# Fitting a nanobody to a schistosome LIM protein

A phenylalanine ends the target chain, and in the starting model four nanobody side chains gather around it. The target is a LIM zinc-binding domain-containing protein from Schistosomatidae, or possibly one domain of it. All structures and binding effects described here are computed, not measured.

Target sequence: MPFTPAKVEKCVRCDKSVYAAERMEAGGNIWHKRCFCCSKCDMLLNLNNYNQSDRVLYCKKHFQEEVLAKIPKLQSNF

Starting nanobody: DVQLVESGGGLVQAGGSLRLSCAASGFTFSDYNMYWGRQAPGKGREWVSFISASGNLTAYASSVKGRFTISRDNAKNTLYLQMNNLKPEDTALYYCAKDRYGGRVGDLDSWGQGTQVTVSS

Computed backbone of the complex, before any changes:
Amino acid sequence: MPFTPAKVEKCVRCDKSVYAAERMEAGGNIWHKRCFCCSKCDMLLNLNNYNQSDRVLYCKKHFQEEVLAKIPKLQSNF
Amino acid sequence: DVQLVESGGGLVQAGGSLRLSCAASGFTFSDYNMYWGRQAPGKGREWVSFISASGNLTAYASSVKGRFTISRDNAKNTLYLQMNNLKPEDTALYYCAKDRYGGRVGDLDSWGQGTQVTVSS
């Protein structure tokens, strides 16, 4: 019988182990389903409504306020 | 290898419409926020539009709001820009771009060669 332990992935939000039944992969990162929520208001998110910048999750309202409002000031990046 | 390939540009009369496409390959398209930018002759590059990875949120430069619509089809790895009521000022090379993996909105790491849009008066 193999004794090599399985790799343990950690949730980006809480930094605790994530196992298959609770695993959410989105935006290039791994999360607990319960941790997949807006960083400002804790609204639960899903693959159809999440928004991400710098590994931080936002609902639509807070993404607009915290992230997208700054895009015009980032014109030189384009 | 990341590739972004724009198409759908051309010559159009003022008031007309065009639909641009950006075919993406070499990365997991649905993980990334996507952008349209443009570069007019003799000018610097300009942000045009943003769409989130899930497609649930969009944003536009003030010069195009109400006339342009960004969309994406994650099953087809394709980004779109519907351009209506085109003006001569919209004449530019249009390109799509993506964020760096895990980066901030606006930290772009890849863009295509672009597709030319020319609007005659």
């Amino acid at each position: 019988m193999p004794f090599t332990p399985a790799k343990v992935e950690k949730c980006v939000r809480c930094d605790k182990s994530v196992y298959a039944a609770e695993r959410m992969e989105a935006g290039g990162n791994i999360w607990h389903k319960r941790c997949f929520c807006c960083s400002k208001c804790d609204m639960l998110l899903n693959l159809n409504n999440y928004n991400q910048s710098d590994r931080v999750l936002y609902c639509k309202k807070h993404f607009q306020e915290e992230v997208l409002a700054k895009i015009p000031k980032l014109q030189s990046n384009f | 290898d990341v590739q972004l390939v724009e198409s759908g540009g051309g010559l159009v009369q003022a008031g007309g419409s065009l639909r641009l496409s950006c075919a993406a390959s070499g990365f997991t398209f649905s993980d990334y926020n996507m952008y349209w930018g443009r570069q007019a002759p003799g000018k610097g590059r300009e942000w045009v539009s943003f769409i989130s990875a899930s497609g649930n949120l969009t944003a536009y430069a003030s010069s195009v709001k109400g006339r342009f619509t960004i969309s994406r089809d994650n099953a087809k790895n394709t980004l779109y820009l519907q351009m209506n009521n085109l003006k001569p000022e919209d004449t530019a090379l249009y390109y799509c771009a993506k964020d760096r993996y895990g980066g901030r909105v606006g930290d772009l790491d890849s863009w295509g060669q672009g597709t030319q849009v020319t609007v005659s008066s």

Numbering runs sequentially along each chain, without an antibody scheme. Each candidate is made from the best design so far, called the parent, and compared with it.

## The three binding loops

What does R104→H do in the binder's CDR3? It is predicted to be damaging. The arginine lies against target D54, whereas the histidine candidate cannot be placed reliably on the target. A shorter, mostly uncharged side chain plausibly suits this acidic neighbour less well. The parent stays.

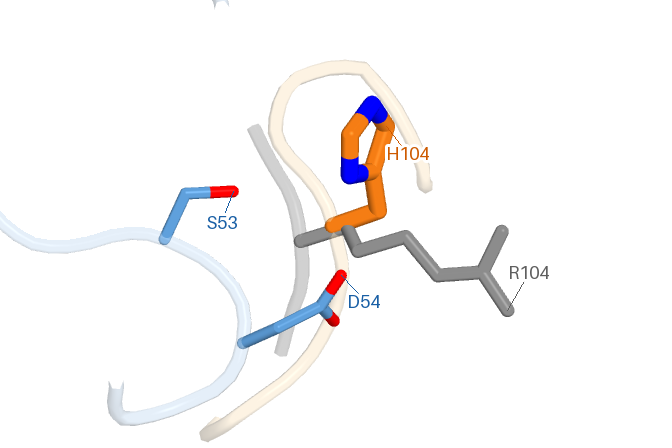
R104→H beside target S53 and D54, with the old side chain gray, the new one orange and target residues blue. In every panel, a dashed line is a polar contact in that particular model; the description keeps to bonds found in a majority of the models.

How does D31→T + S54→Y, in CDR1 and CDR2, fare? The pair is predicted to be neutral and is not kept. Binder D31 rests on target G27, while threonine finds no lasting partner. Binder S54 skims target L47, N48 and Y50, and the much larger tyrosine only grazes N48. A hydrogen bond between binder W47 and target Q75 also disappears, at no evident net cost.

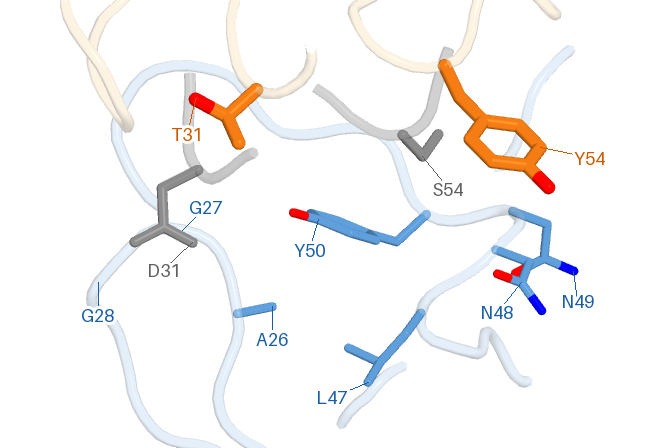
D31→T + S54→Y near target G27, L47, N48 and Y50.

## CDR2 and CDR3 along the target's helices

Does L57→I + L108→Y, in CDR2 and CDR3, make a difference? It is predicted to be tolerated, without a gain, so the parent stands. Isoleucine keeps leucine's contacts with target N51, K60 and F63 but misses L68. Tyrosine stays on target F78, reaches L74 and N77, and hydrogen-bonds to the L74 backbone. Other contacts come and go, with binder Y35 leaving target F78, so gains and losses may cancel.

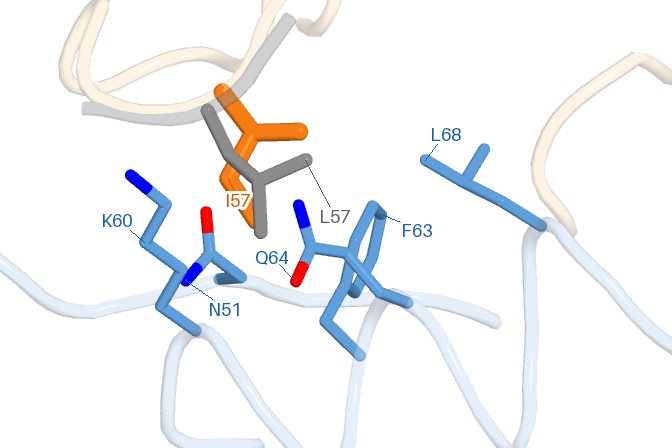
L57→I among target N51, K60, F63 and L68.

What about L57→S + G102→L, in the same two loops? This candidate is expected to be a much stronger binder and becomes the parent. Serine gives up packing on target K60 and L68, keeps F63, and uses its hydroxyl to hydrogen-bond with N51. Where binder G102 only brushes target D54 and R55, leucine settles against G28 and R55. A new polar pairing and better-filled space could both help, and this comparison cannot divide the credit.

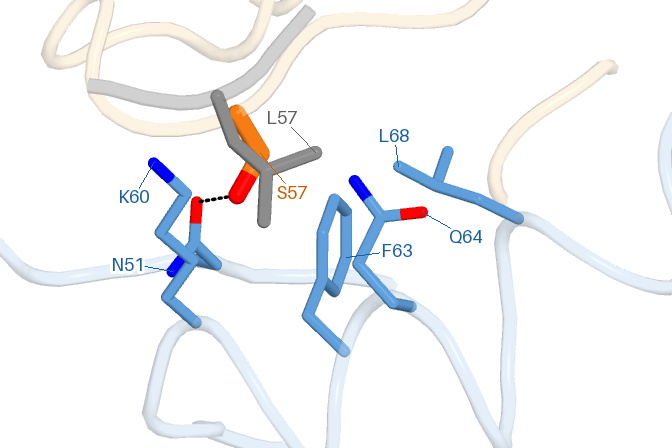
L57→S facing target N51, K60, F63 and L68.

How does that CDR2 position respond to S57→Y? The replacement is predicted to be strongly deleterious, and serine stays. The parent's bond to target N51 and contact with F63 give way to a complex too uncertain to interpret. Since leucine and isoleucine both fit here in earlier designs, the long, rigid ring may exceed the available room.

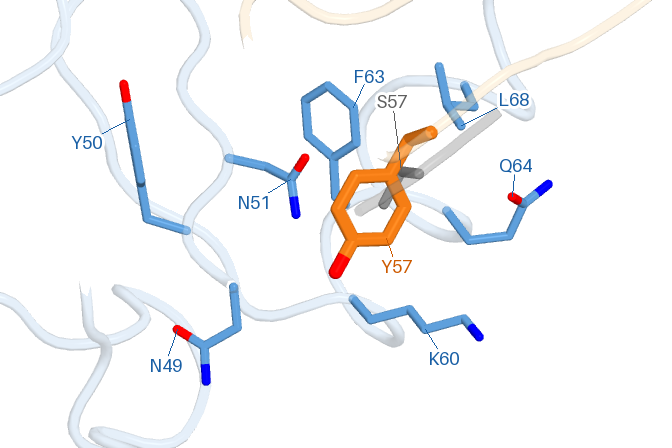
S57→Y with target N51, K60, F63 and L68 nearby.

## The target's glycine loop

What follows from Y101→N in CDR3? It is predicted to be beneficial and is carried forward. Tyrosine hydrogen-bonds to the backbone of target G28, whereas asparagine bonds to the G27 backbone and to N29. Binder L102 also moves its packing from target G28 to N29. A compact amide, able to donate and accept hydrogen bonds, seems to match this loop better.

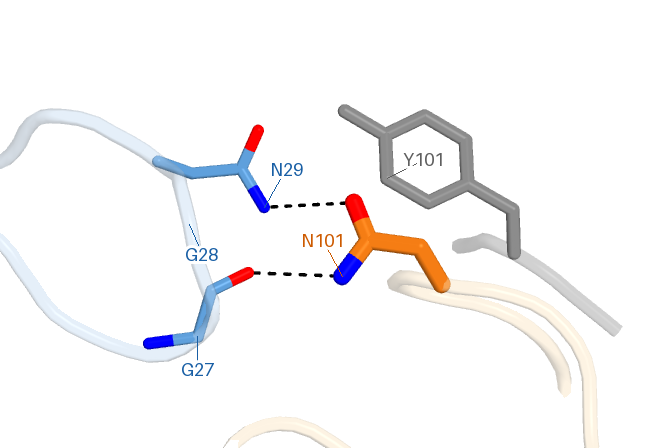
Y101→N at target G27, G28 and N29.

And D31→G in CDR1? This is predicted to be advantageous, giving a new parent. Aspartate touches target G27 and bonds to the G28 backbone, while glycine scarcely meets G27 and Y50. However, binder T28 now lies on target G27, and binder S30 gains a backbone hydrogen bond to target Y50. Removing a side chain may let the surrounding loop sit more closely.

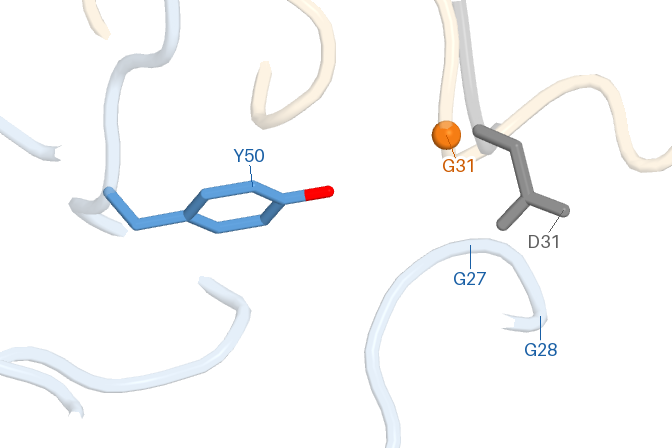
D31→G next to target G27, G28 and Y50.

## The base of CDR1

Does N33→Q, further along CDR1, matter? The candidate is expected to be a weaker binder and is set aside. Asparagine hydrogen-bonds to the backbone of target Q52, but glutamine makes only glancing contact with Q52 and F63. Both carry an amide, so the extra carbon probably puts it out of position.

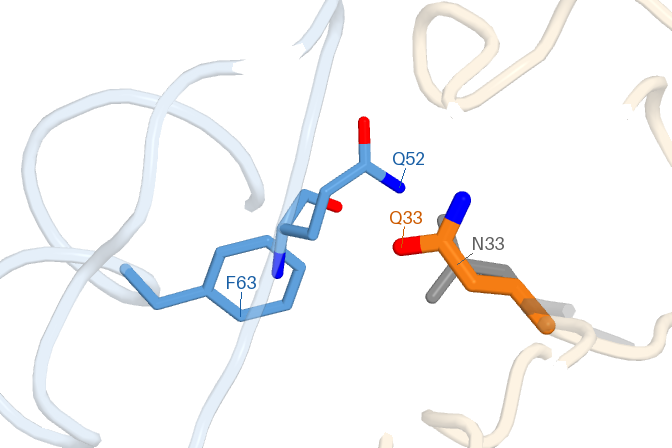
N33→Q beside target Q52 and F63.

What happens with Y35→V at the end of CDR1? It is predicted to be severely damaging, and tyrosine is retained. The ring spans target L74 and F78, while valine reaches only F78. The nanobody shifts, making some new contacts but losing those of its T28, N101 and L102 with target G27, N29 and V12, respectively. The large aromatic side chain may help set the whole binder's orientation.

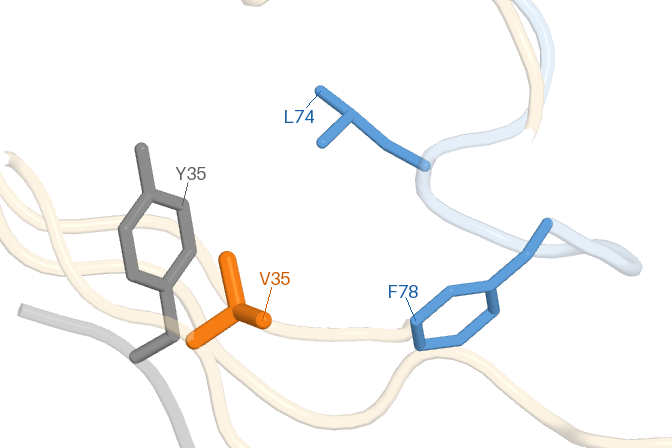
Y35→V against target L74 and F78.

## CDR3 and CDR2 around the target's central strand

What is the effect of L102→G, which restores the starting residue in CDR3? The reversal is predicted to be deleterious, so leucine stays. Its backbone hydrogen bond with target R55 survives, but its packing on V12, N29, Q52 and R55 goes, as do the recent contacts of binder T28 and S30. This suggests that leucine contributes to the earlier gain from L57→S + G102→L.

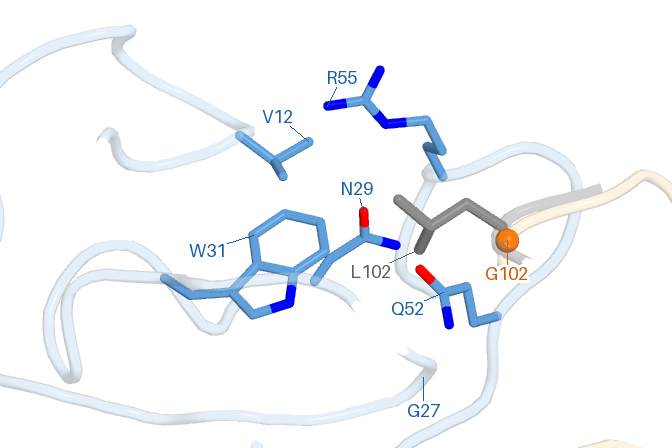
L102→G amid target V12, N29, Q52 and R55.

How does S52→W + R104→H, in CDR2 and CDR3, turn out? It is expected to be a far weaker binder and is dropped. In the parent, binder S52 hydrogen-bonds to target N51, and binder R104 forms a salt bridge with target D54. The candidate has no trustworthy modelled arrangement. Tryptophan may crowd the strand, but the histidine is already unfavorable alone in the starting design, so the blame is uncertain.

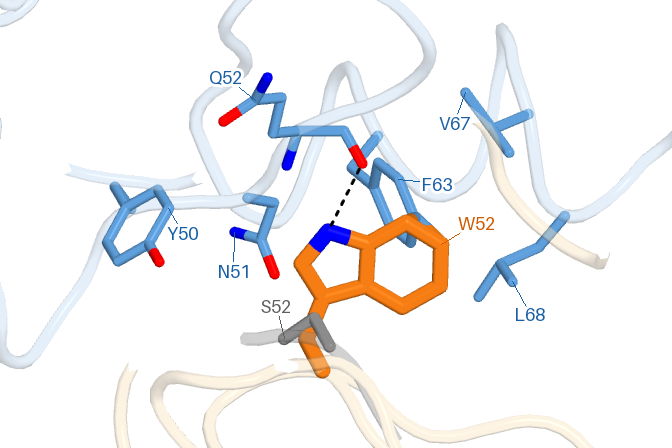
S52→W near target Y50, N51, Q52 and F63.

What of S52→T + N56→V, both in CDR2? Together they are predicted to be neutral, leaving the parent in place. Threonine preserves the hydroxyl and its bond to target N51, and adds packing on N51 and F63. Valine stays against target N49 but loses asparagine's K60 contact and N51 bond. The added packing may offset these losses and others elsewhere.

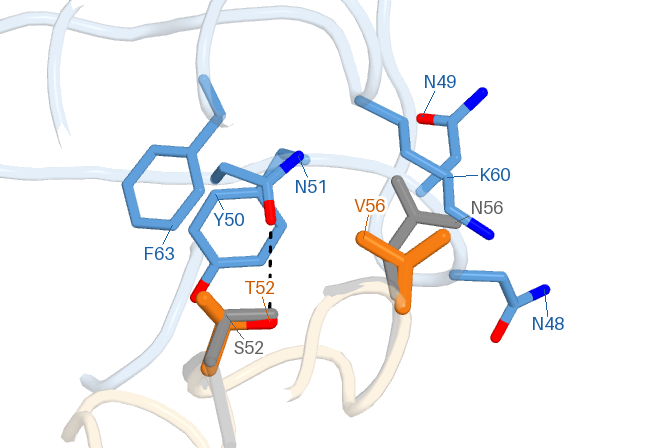
S52→T + N56→V around target N49, N51, K60 and F63.

Where does N101→P + L102→G in CDR3 lead? It is predicted to be highly damaging and is not adopted. Proline loses asparagine's bond to target N29 and holds no stable contact, while glycine keeps only the backbone bond with target R55. The penalty exceeds that of L102→G alone, suggesting a further cost from the missing amide or proline's constrained backbone.

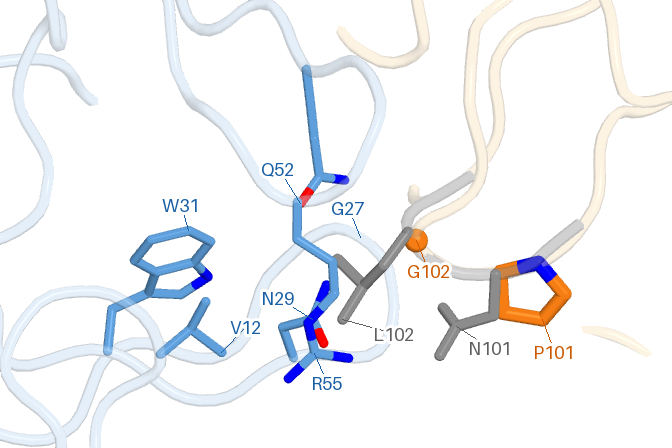
N101→P + L102→G by target V12, N29, Q52 and R55.

## The nonpolar patches

Does L108→I, late in CDR3, change anything? It is predicted to be tolerated but brings no advance, and leucine remains. Both isomers rest on target F78. Tyrosine also makes this contact in an earlier candidate, so exact shape seems to matter little here.

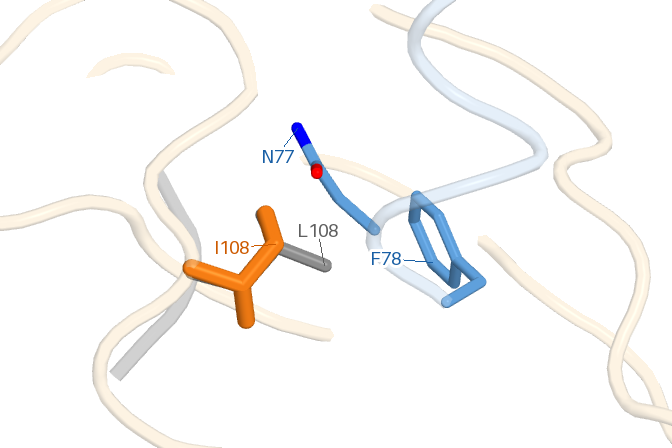
L108→I alongside target N77 and F78.

What comes of L102→E + D107→S, also in CDR3? The pair is predicted to be strongly deleterious and is discarded. Glutamate forms a salt bridge with target R55 but abandons V12, N29 and Q52, and binder N101 loses its bond to target N29. Serine drops aspartate's faint contact with target N77. The charge pair probably cannot replace leucine's broad packing, although neither replacement is tested alone.

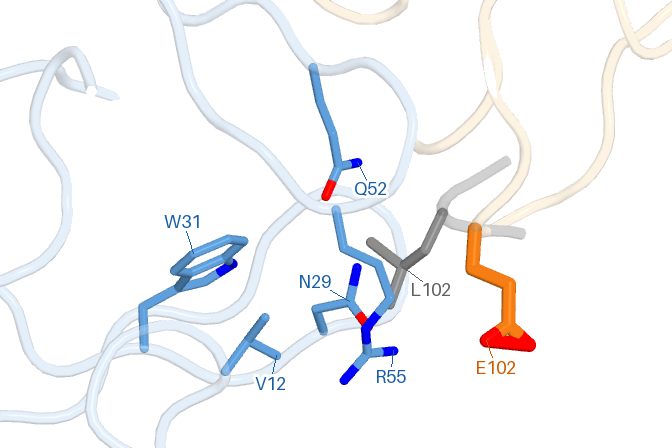
L102→E facing target V12, N29, Q52 and R55.

How does F50→H, at the start of CDR2, compare? It is expected to give a much weaker binder, so phenylalanine stays. Histidine still meets target F63 and L68 and even adds I71, so the contacts do not readily explain the result. One possibility is the cost of burying a polar ring among hydrophobic side chains.

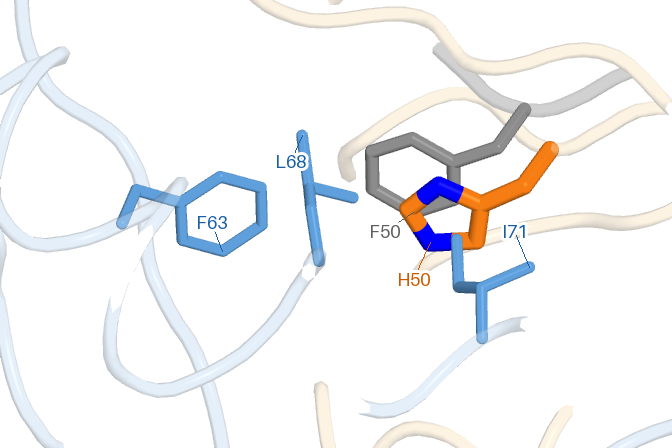
F50→H among target F63, L68 and I71.

## The whole interface

The best design carries D31→G + L57→S + Y101→N + G102→L. It is expected to be a much stronger binder than the start, and its interface is modelled with confidence.

Final nanobody: DVQLVESGGGLVQAGGSLRLSCAASGFTFSGYNMYWGRQAPGKGREWVSFISASGNSTAYASSVKGRFTISRDNAKNTLYLQMNNLKPEDTALYYCAKDRNLGRVGDLDSWGQGTQVTVSS

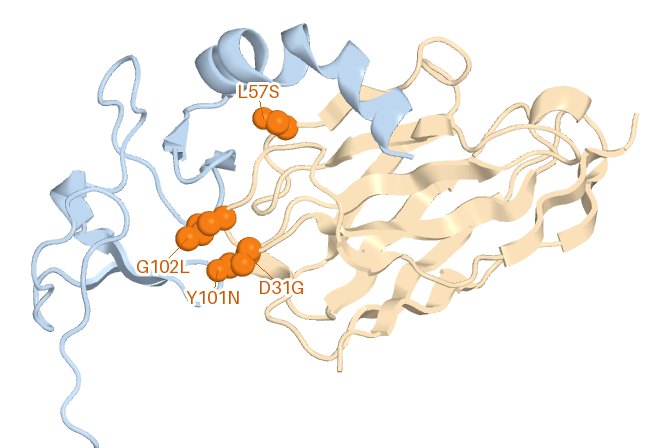
The final complex, with the target pale blue, the binder pale orange and side chains that differ from the start as orange spheres.

The predictions favor a binder that covers the target's hydrophobic helical surface and tail with aromatic rings: binder F50 on target F63 and L68, and binder Y35 on target L74 and F78, beside the untested framework W47. In CDR3, they favor leucine at 102 for broad packing and arginine at 104 opposite target D54.

Along the target's polar strands, they favor short hydrogen-bonding side chains: asparagine at binder positions 33 and 101, serine or threonine at 52, and serine at 57, though its advantage over leucine is not isolated. Glycine at binder position 31 appears to help its neighbours engage, while 108 accepts several shapes.

The predictions argue against bulky rings at binder position 57 and probably 52, a longer amide at 33, a small side chain at 35, and histidine at 50 or 104. Glycine at 102 is also disfavored, as, with less certainty, are glutamate there and proline at 101.